# Shaping a nanobody against LolA

LolA is a bacterial carrier protein that ferries lipoproteins across the periplasm to the outer membrane. Our target is a LolA sequence from Alphaproteobacteria, and the binder is a nanobody (VHH) of 121 residues.

Target sequence: MLARERCSFKMRIFRTLSAPFRGMLAAGLISFLVPAQLAAQSADETKLIARAEQAITDLITLKAKFIQVSSDGSLGEGRVYFRRPHQLRLDYENPATLSIVTSSVWVYVDDKIDKFVQALPVSETPFVPLLSETVSFRSQDVKTSASFEDGIVSVRLDKDTGEGAGRLLLEFDANSWQLRRWVITDALGITTTVTLQNPVYGEKLANRLFKVPSYQN

Starting binder: QVQLVESGGGLVQAGGSLRLSCAASGFTFSKAVVHWYRQAPGKEREWVAAINSGGGTTHYADSVKGRFTISRDNAKNTVYLQMNSLKPEDTAVYYCNVDRPTAEQPDYDYWGQGTQVTVSA

The predicted pose of the binder on its target:
């Protein structure tokens, strides 16, 4: 990865995890002919959303390999560690360029090349629904929808205003209800797709995985 | 003070069954994830099973799937491990474990003293 491309990749990850404090132009470019579809959430859709909430609620631990693709052509891979509630770790590998570690309050972005740690509030990220002790995909400032197609349940969370603005799409296997993929769309429309590979559930994860990184000893 | 006490171990012939208990105190048990581990002589401690706070979700190591069942009774602050179809390879000291049971020590986990399970051929 060239230094310029690495720097751009880090900026996108940081921007993806941090919603800017700008007024959302909820423009009237949305079709004025779709009021009934937006108002009607079927009983089936409501059940899919509730089941997906349950699937995340019941996660104890998850570890997996991941592959990441962004709509700007950026690629990434590595390992993800998730220990509910609040604790997520992403280690980017090949090359080892950065890690992301969360707590109940902070997301820490560890730039391993520049040896620098940045922190931002969890509340400014799209990950809050996955990390919170109580899982709810339906709140006042979040529009939620769900669908089922070809054995995949998709749940979409759109936050158009305030901190954490953006879109989160979660994909579950309809038979096992294992989380398989997530897609984050930031305020600039850049999508980042993370696909989980070879997931392992339930094993205890070492506490050191979730320690805040430090370069000053 | 956080305390975990395992019981129910013993000597059993291969193919037999045992039920282990882990009694917990000193923390909000109903909010804690509980694990079972085992350690055979000269080997590293091995994860066996996990159960979430409500008891609705369980996970098992491949070596014990279909034979062992983890369960909990939050009213009694107790976790159980039902071990069926026991093999000599299951011989170990069995431990229960809880991590992050208190907000004051979020990076500290707690282990019981263990209970010996011996499976004879």
């Amino acid at each position: 990865m060239l230094a310029r491309e690495r720097c751009s990749f880090k900026m996108r990850i940081f921007r993806t995890l941090s919603a800017p404090f700008r007024g959302m132009l909820a423009a009237g470019l949305i079709s004025f002919l779709v009021p009934a579809q937006l108002a009607a959430q079927s009983a089936d859709e409501t059940k899919l959303i509730a089941r997906a909430e349950q699937a995340i609620t019941d996660l104890i631990t998850l570890k997996a390999k991941f592959i990441q693709v962004s709509s700007d052509g950026s690629l990434g891979e590595g390992r993800v560690y998730f220990r509910r509630p609040h604790q997520l770790r992403l280690d980017y590998e090949n090359p080892a360029t950065l890690s992301i570690v969360t707590s109940s309050v902070w997301v820490y972005v560890d730039d391993k090349i520049d040896k620098f740690v940045q922190a931002l509030p969890v509340s400014e990220t799209p990950f809050v629904p996955l990390l919170s002790e109580t899982v709810s995909f339906r709140s006042q400032d979040v529009k939620t929808s769900a669908s089922f197609e070809d054995g995949i349940v998709s749940v979409r969370l759109d936050k158009d205003t305030g901190e954490g603005a953006g879109r989160l799409l979660l994909e579950f296997d309809a038979n096992s209800w294992q989380l398989r993929r997530w897609v984050i769309t930031d305020a600039l429309g850049i999508t980042t797709t993370v696909t989980l590979q070879n997931p392992v559930y339930g094993e205890k994860l070492a506490n050191r995985l979730f320690k805040v990184p430090s370069y000053q000893n | 003070q956080v305390q975990l006490v395992e019981s129910g171990g013993g000597l059993v012939q291969a193919g037999g069954s045992l039920r282990l208990s882990c009694a917990a105190s000193g923390f909000t048990f109903s909010k804690a994830v509980v694990h079972w581990y085992r350690q055979a002589p000269g080997k590293e401690r091995e994860w066996v099973a996990a159960i979430n706070s409500g008891g609705g979700t369980t996970h098992y190591a491949d070596s014990v799937k279909g034979r062992f069942t983890i369960s909990r009774d939050n009213a009694k602050n107790t976790v159980y491990l039902q071990m069926n179809s026991l093999k000599p390879e299951d011989t170990a000291v069995y431990y229960c474990n809880v991590d992050r049971p208190t907000a004051e020590q979020p990076d500290y986990d707690y282990w019981g003293q263990g209970t010996q399970v011996t499976v004879s051929a």

The site is built mostly from loops. On the target, it includes hydrophobic I60 near acidic D58, basic R83 and R84, and a stretch from Y201 to K204, with N207 just beyond. Numbering is sequential along each chain and follows no antibody scheme.

All structures and outcomes here are computed predictions, untested by experiment. Each mutant is made from, and compared with, the best design so far, called the parent sequence. Swaps always refer to the binder.

## 1. R100Y

R100, in CDR3, lies against target R83, a like charge, and hydrogen-bonds to target Q87 and the backbone of R84 and P85. The predicted effect of R100Y is unfavorable for binding. The mutant has no reliable placement, so we can only suspect that a rigid aromatic ring fits poorly here.

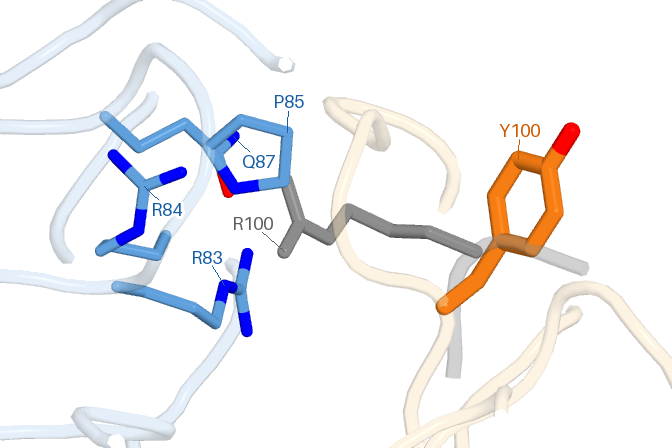
R100Y beside target R83, R84, P85 and Q87, with the old side chain gray, the new one orange and target residues blue. Here and below, any dashes link polar atoms that lie close in one sampled model; the text goes by what most predictions agree on, which may be fewer bonds.

## 2. V33F

V33, in CDR1, rests on target I60. The V33F variant is predicted to engage the target less strongly than the parent sequence does. Its position on LolA is uncertain. Both side chains are hydrophobic, which points to size or shape as the problem.

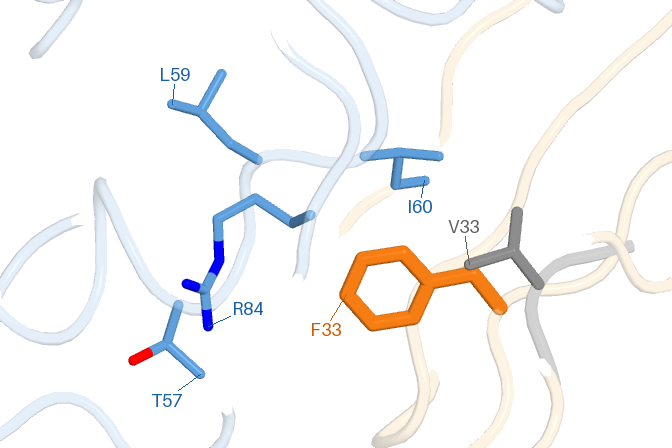
V33F with target T57, L59, I60 and R84.

## 3. H59F+N97L+R100S+Y108M

Binder H59 lies on target I60, Y201 and G202, and N97 on target K204. R100 contacts the target's R83 patch, while Y108 grazes target N207. Modeling suggests that the binder roughly retains its affinity with these swaps, and the parent sequence stays.

F59, L97 and M108 keep the old contacts, while S100 has no lasting partner. The arginine's hydrogen bonds may be dispensable, though gains and losses could be cancelling.

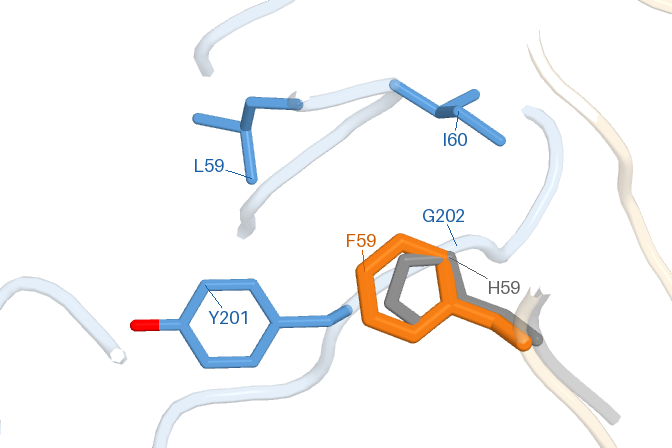
H59F with target L59, I60, Y201 and G202.

## 4. K31R+V33L+R100Q+Y108F

K31 and Y108 only brush target E133 and N207, respectively. V33 meets target I60, and R100 the R83 patch. Engineered into the parent sequence, these swaps are predicted to loosen binding. No dependable complex emerges. A larger residue at 33 is again a suspect, but its effect cannot be separated from the others.

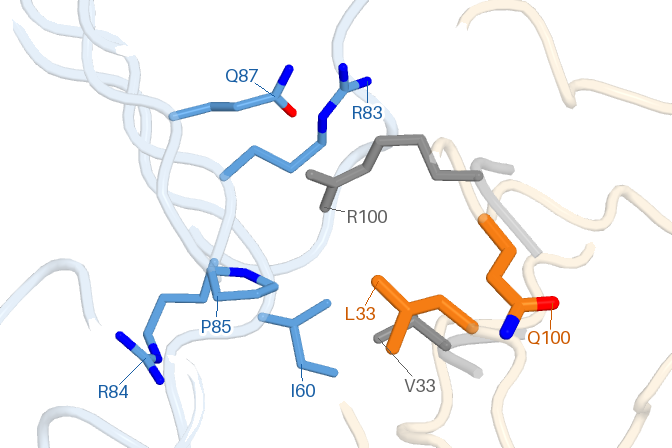
R100Q and V33L with target I60, R83, R84, P85 and Q87.

## 5. I51G

I51, in CDR2, makes only glancing contact with target I60. If I51G is introduced, binding is expected to weaken. The binding geometry is unresolved, and so small a contact does not explain the loss. Glycine may remove internal packing that supports the loop.

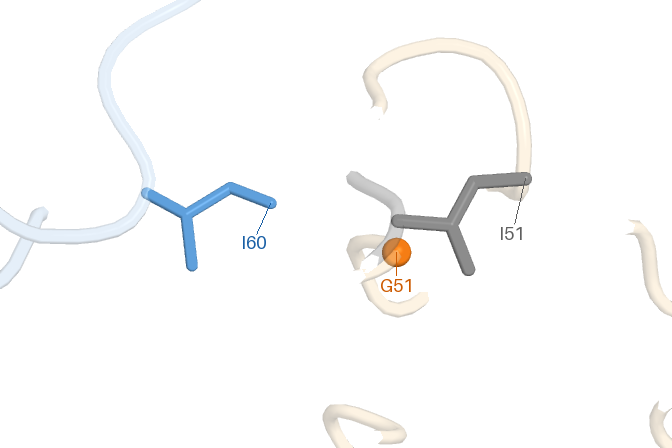
I51G with target I60.

## 6. N52S+T57S+D99S+R100L

N52 sits against target I60, and binder T57 hydrogen-bonds to target D58. D99 forms a salt bridge with target R83, which R100 also touches. Carrying these swaps, the binder is predicted to attach less firmly. It cannot be placed with confidence. Losing the salt bridge is one plausible cause, but no single swap can be blamed.

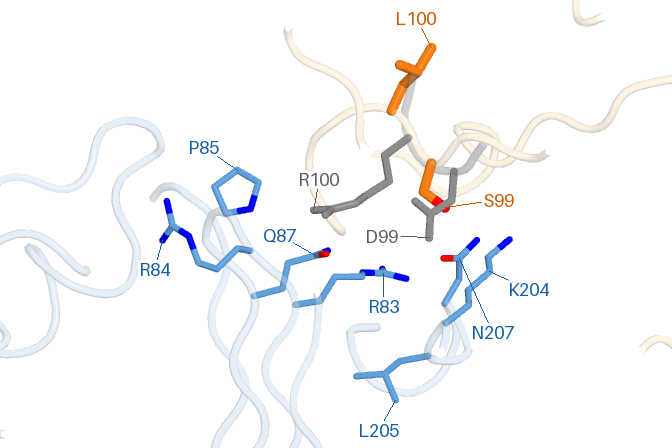
R100L and D99S with target residues including R83, Q87 and K204.

## 7. D107K

D107, in CDR3, hydrogen-bonds through its backbone to target N207. For D107K, the computed effect on binding is unfavorable, and no clear arrangement is found. Lysine could in principle keep a backbone bond, so the likelier trouble is reversing the charge beside a basic surface.

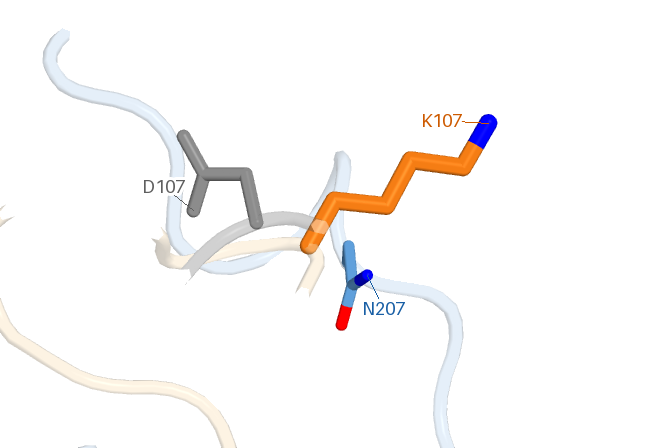
D107K near target N207, with the mutant laid onto the earlier design's pose.

## 8. D99Q

D99 pairs its negative charge with target R83. In the model, the D99Q variant engages the target less strongly than the parent sequence does. Its contacts cannot be read reliably. Glutamine can still hydrogen-bond but is neutral, suggesting that the charge helps in this version of CDR3.

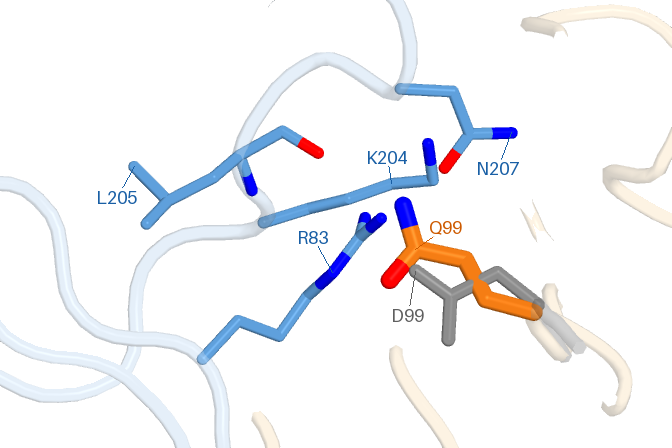
D99Q near target R83, K204, L205 and N207, with the mutant laid onto the earlier design's pose.

## 9. D99A

Here the same partner of target R83 is trimmed to a methyl group. Modeling suggests that the binder loses affinity upon D99A, with no well-defined complex. A longer and a shorter neutral residue both fall short, so the missing salt bridge is a reasonable explanation. The parent sequence is still the starting binder.

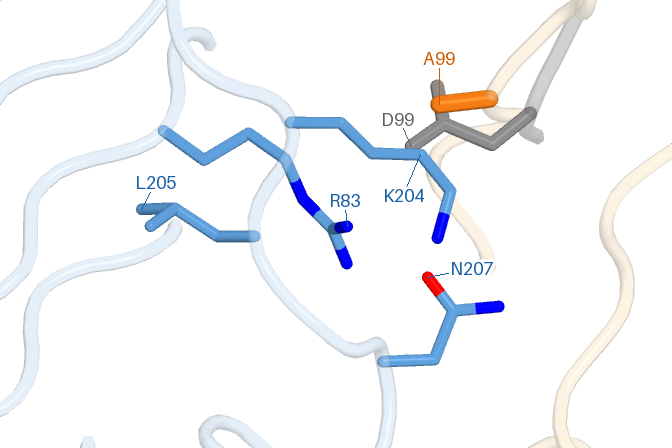
D99A with target R83, K204, L205 and N207.

## 10. H35Y

H35, in CDR1, lies against target K204. Built into the parent sequence, H35Y tightens predicted binding, and it is carried forward.

Y35 also lies against K204, while binder R100 stops packing against target Q87. The contacts alone do not explain the gain. Lysine has a long hydrocarbon stem beneath its charged tip, and the larger ring may cover that stem better.

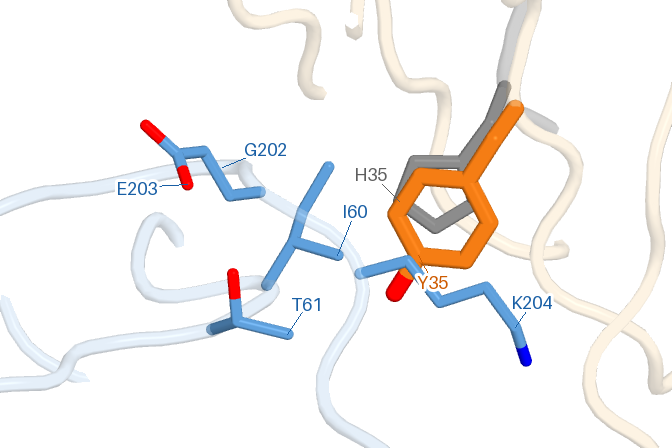
H35Y with target I60, T61, G202, E203 and K204.

## 11. N52Y

N52, in CDR2, is one of the residues surrounding target I60. With N52Y introduced, binding is expected to weaken greatly. The mutant finds no convincing position on the target. As at binder position 33, there may be too little room for a large ring.

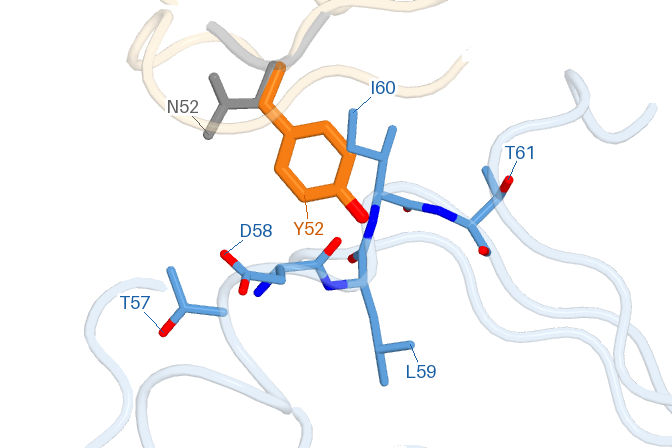
N52Y near target T57 through T61, with the mutant laid onto the earlier design's pose.

## 12. T57S

In the parent sequence, binder T57 hydrogen-bonds to target D58 and touches both D58 and I60. Carrying T57S, the binder is predicted to attach more firmly, and this mutant becomes the parent sequence.

S57 stays against D58 and bonds to its backbone. Dropping the methyl group may let the hydroxyl settle more freely. The same swap appears in mutant 6, so a losing combination can conceal a useful change.

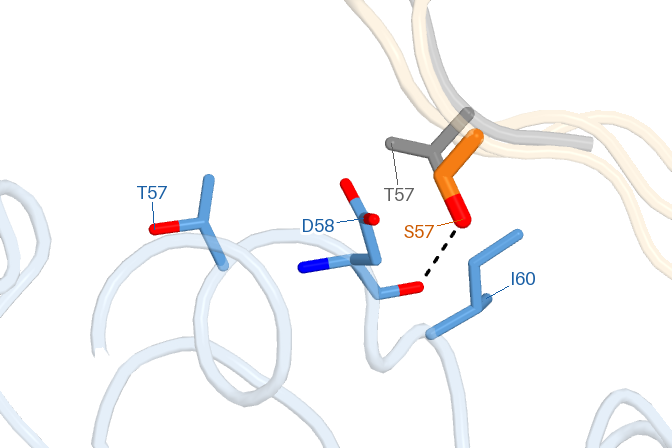
Binder T57S with target T57, D58 and I60.

## 13. H59N+N97L+D99G+R100P

H59 now bonds to the backbone of target D58 and touches I60 and G202. N97 hydrogen-bonds to target K204, D99 pairs with target R83, and R100 contacts target R83 and Q87. The predicted effect of the set is about neutral, and it is not kept.

N59 and L97 retain the packing without the hydrogen bonds. G99 merely skims K204, and P100 rests on target N207. Binder Y37 gains a bond to the K204 backbone, while S57 shifts its bond to the backbone of target T57 and touches I60. These gains may offset the losses, so the D99 salt bridge appears replaceable in some settings.

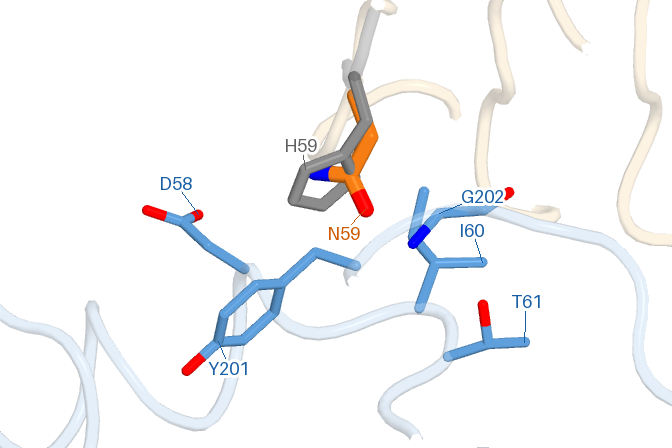
H59N with target D58, I60, T61, Y201 and G202.

## 14. G55T+R100V+Q105G+D107N

G55 and Q105 have no persistent target partners. R100 still sits near target R83 and bonds to Q87, and D107 now forms a salt bridge with target K211. This variant is predicted to engage the target far more strongly than the parent sequence does, and all four swaps are carried forward.

T55 meets target T57, V100 has no steady contact, and G105 lightly touches Q87. N107 gives up the salt bridge, lies against R83 and bonds through its backbone to target N207. Elsewhere, binder P101 reaches target P85, Y37 bonds to the backbone of target K204, and S57 moves its bond from the backbone of target D58 to the side chain.

Removing a positive charge near R83 may help, and glycine may let CDR3 bend into a better fit. The credit nevertheless belongs to the whole set.

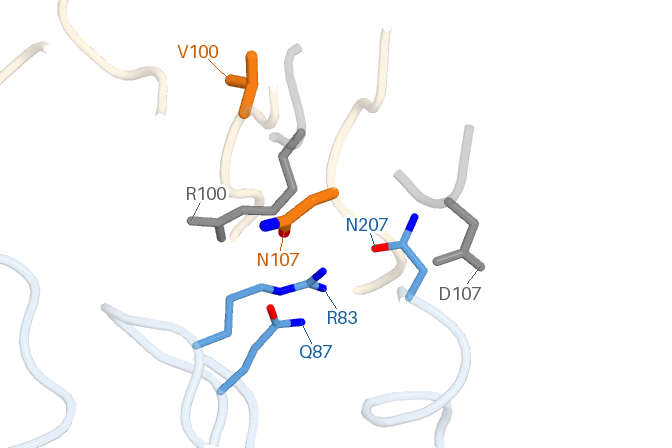
D107N and R100V with target R83, Q87 and N207, the old binder laid onto the new pose.

## 15. S57I

S57 touches target D58 and hydrogen-bonds to it. Placed in the parent sequence, S57I loosens modeled binding.

I57 still touches D58 but has no hydroxyl to offer, and binder H59 loses contact with target Y201. Together with mutant 12, this suggests that a small polar side chain best suits the spot beside the aspartate.

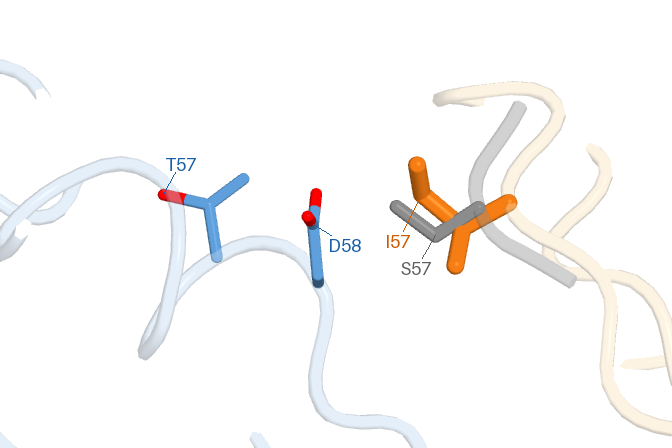
S57I with target T57 and D58.

## 16. Y35E

Y35 now lies across target E203 and K204. If Y35E is introduced, binding is expected to weaken sharply, and no trustworthy complex is obtained. Glutamate might seem a natural partner for lysine, but it probably sacrifices the ring's packing while bringing a like charge toward E203.

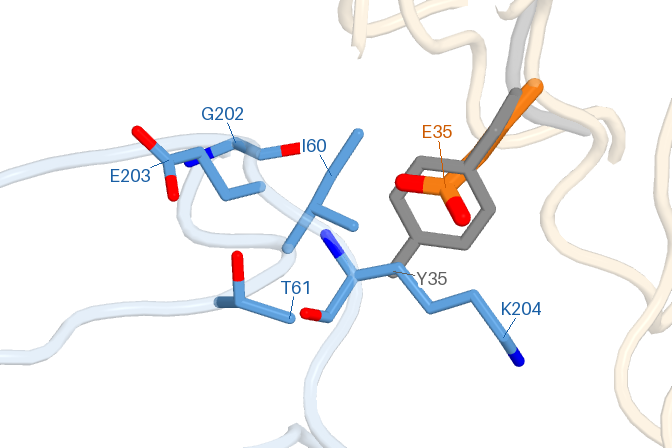
Y35E near target I60, T61 and G202 through K204, with the mutant laid onto the earlier design's pose.

## 17. T55D

T55, in CDR2, leans on target T57. Modeling suggests that T55D costs the binder affinity.

D55 makes no stable contact. Binder N52 gains a bond to the backbone of target T57, and S57 shifts its bond from the side chain of target D58 to the backbone. Lost packing may be responsible, perhaps along with repulsion from D58.

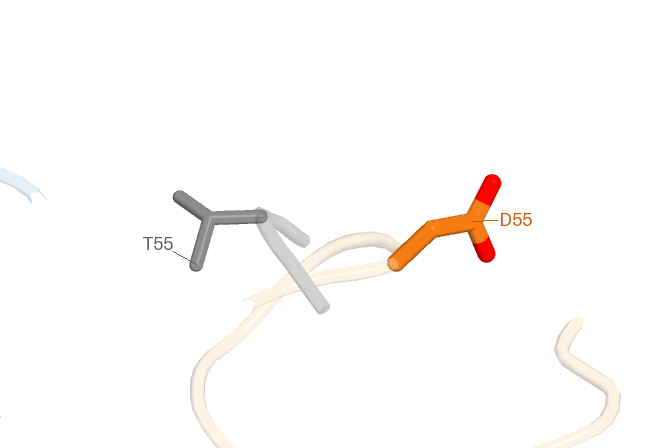
T55D with the old binder laid onto the new pose and no target residue near enough to draw.

## 18. N52D+D99N+E104I+N107L

N52 touches target I60, and D99 bridges target R83 and K204. E104 hydrogen-bonds to target S103, while N107 contacts target R83 and N207. Carrying these swaps, the binder is predicted to attach far less firmly, and the parent sequence stays.

The modeled binder docks differently. I104 meets target L90, V107 and F127, with a backbone bond to T125, and L107 meets target V109 and L120. D52 and N99 make only faint contacts. The new hydrophobic contacts apparently cannot replace the original interface, though the swaps' separate roles are unknown.

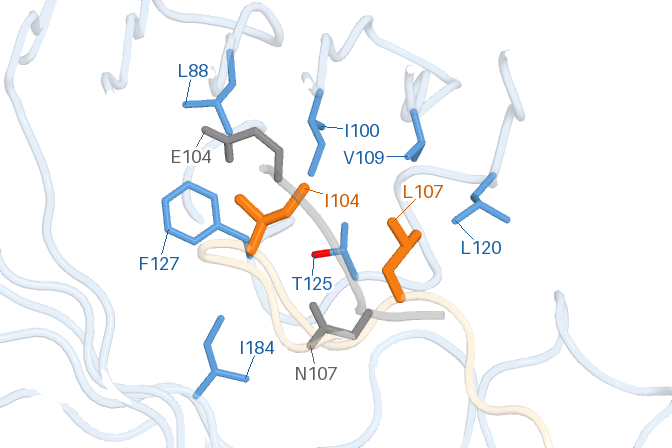
E104I and N107L with target residues including V109, L120, T125 and F127, the old binder laid onto the new pose.

## The resulting design

The best design is mutant 14, which differs from the start by H35Y+G55T+T57S+R100V+Q105G+D107N. Its predicted binding is far better than the starting binder's, and its interface is modeled with confidence.

Final binder: QVQLVESGGGLVQAGGSLRLSCAASGFTFSKAVVYWYRQAPGKEREWVAAINSGTGSTHYADSVKGRFTISRDNAKNTVYLQMNSLKPEDTAVYYCNVDVPTAEGPNYDYWGQGTQVTVSA

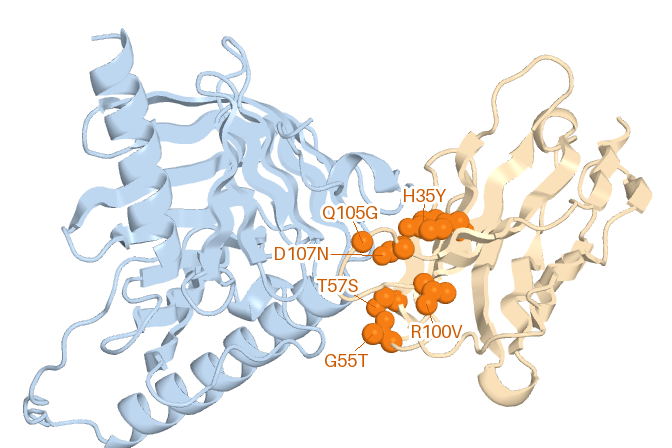
The whole final complex, with the target pale blue, the binder pale orange and side chains that differ from the start as orange spheres.

## What LolA wants from a binder

The predictions favor surrounding target K204 with aromatic and polar groups. Binder Y35, Y37 and W111 pack against it, N97 hydrogen-bonds to it, and D99 and D109 supply salt bridges, while W47 covers neighboring G202 and E203. Tyrosine is the best residue tried at 35. Aspartate is favored at 99, where it also pairs with target R83, although glycine is tolerated in one combination.

Around target I60, the predictions favor compact side chains at binder positions 33 and 52. Position 59 appears more tolerant, keeping its I60 contact as histidine, phenylalanine or asparagine. Nearby, serine at 57 suits target D58, and threonine at 55 meets target T57.

In CDR3, the favored combination has V100, G105 and N107. It places N107 against target R83 and N207, P101 against target P85, and A103 and E104 in hydrogen bonds with target S104 and S103, respectively.

The predictions argue against large rings at binder positions 33, 52 and 100, acidic residues at 35 and 55, glycine at 51, isoleucine at 57 and lysine at 107. They also caution against replacing several polar contacts at once in a way that trades the existing site for hydrophobic contacts elsewhere.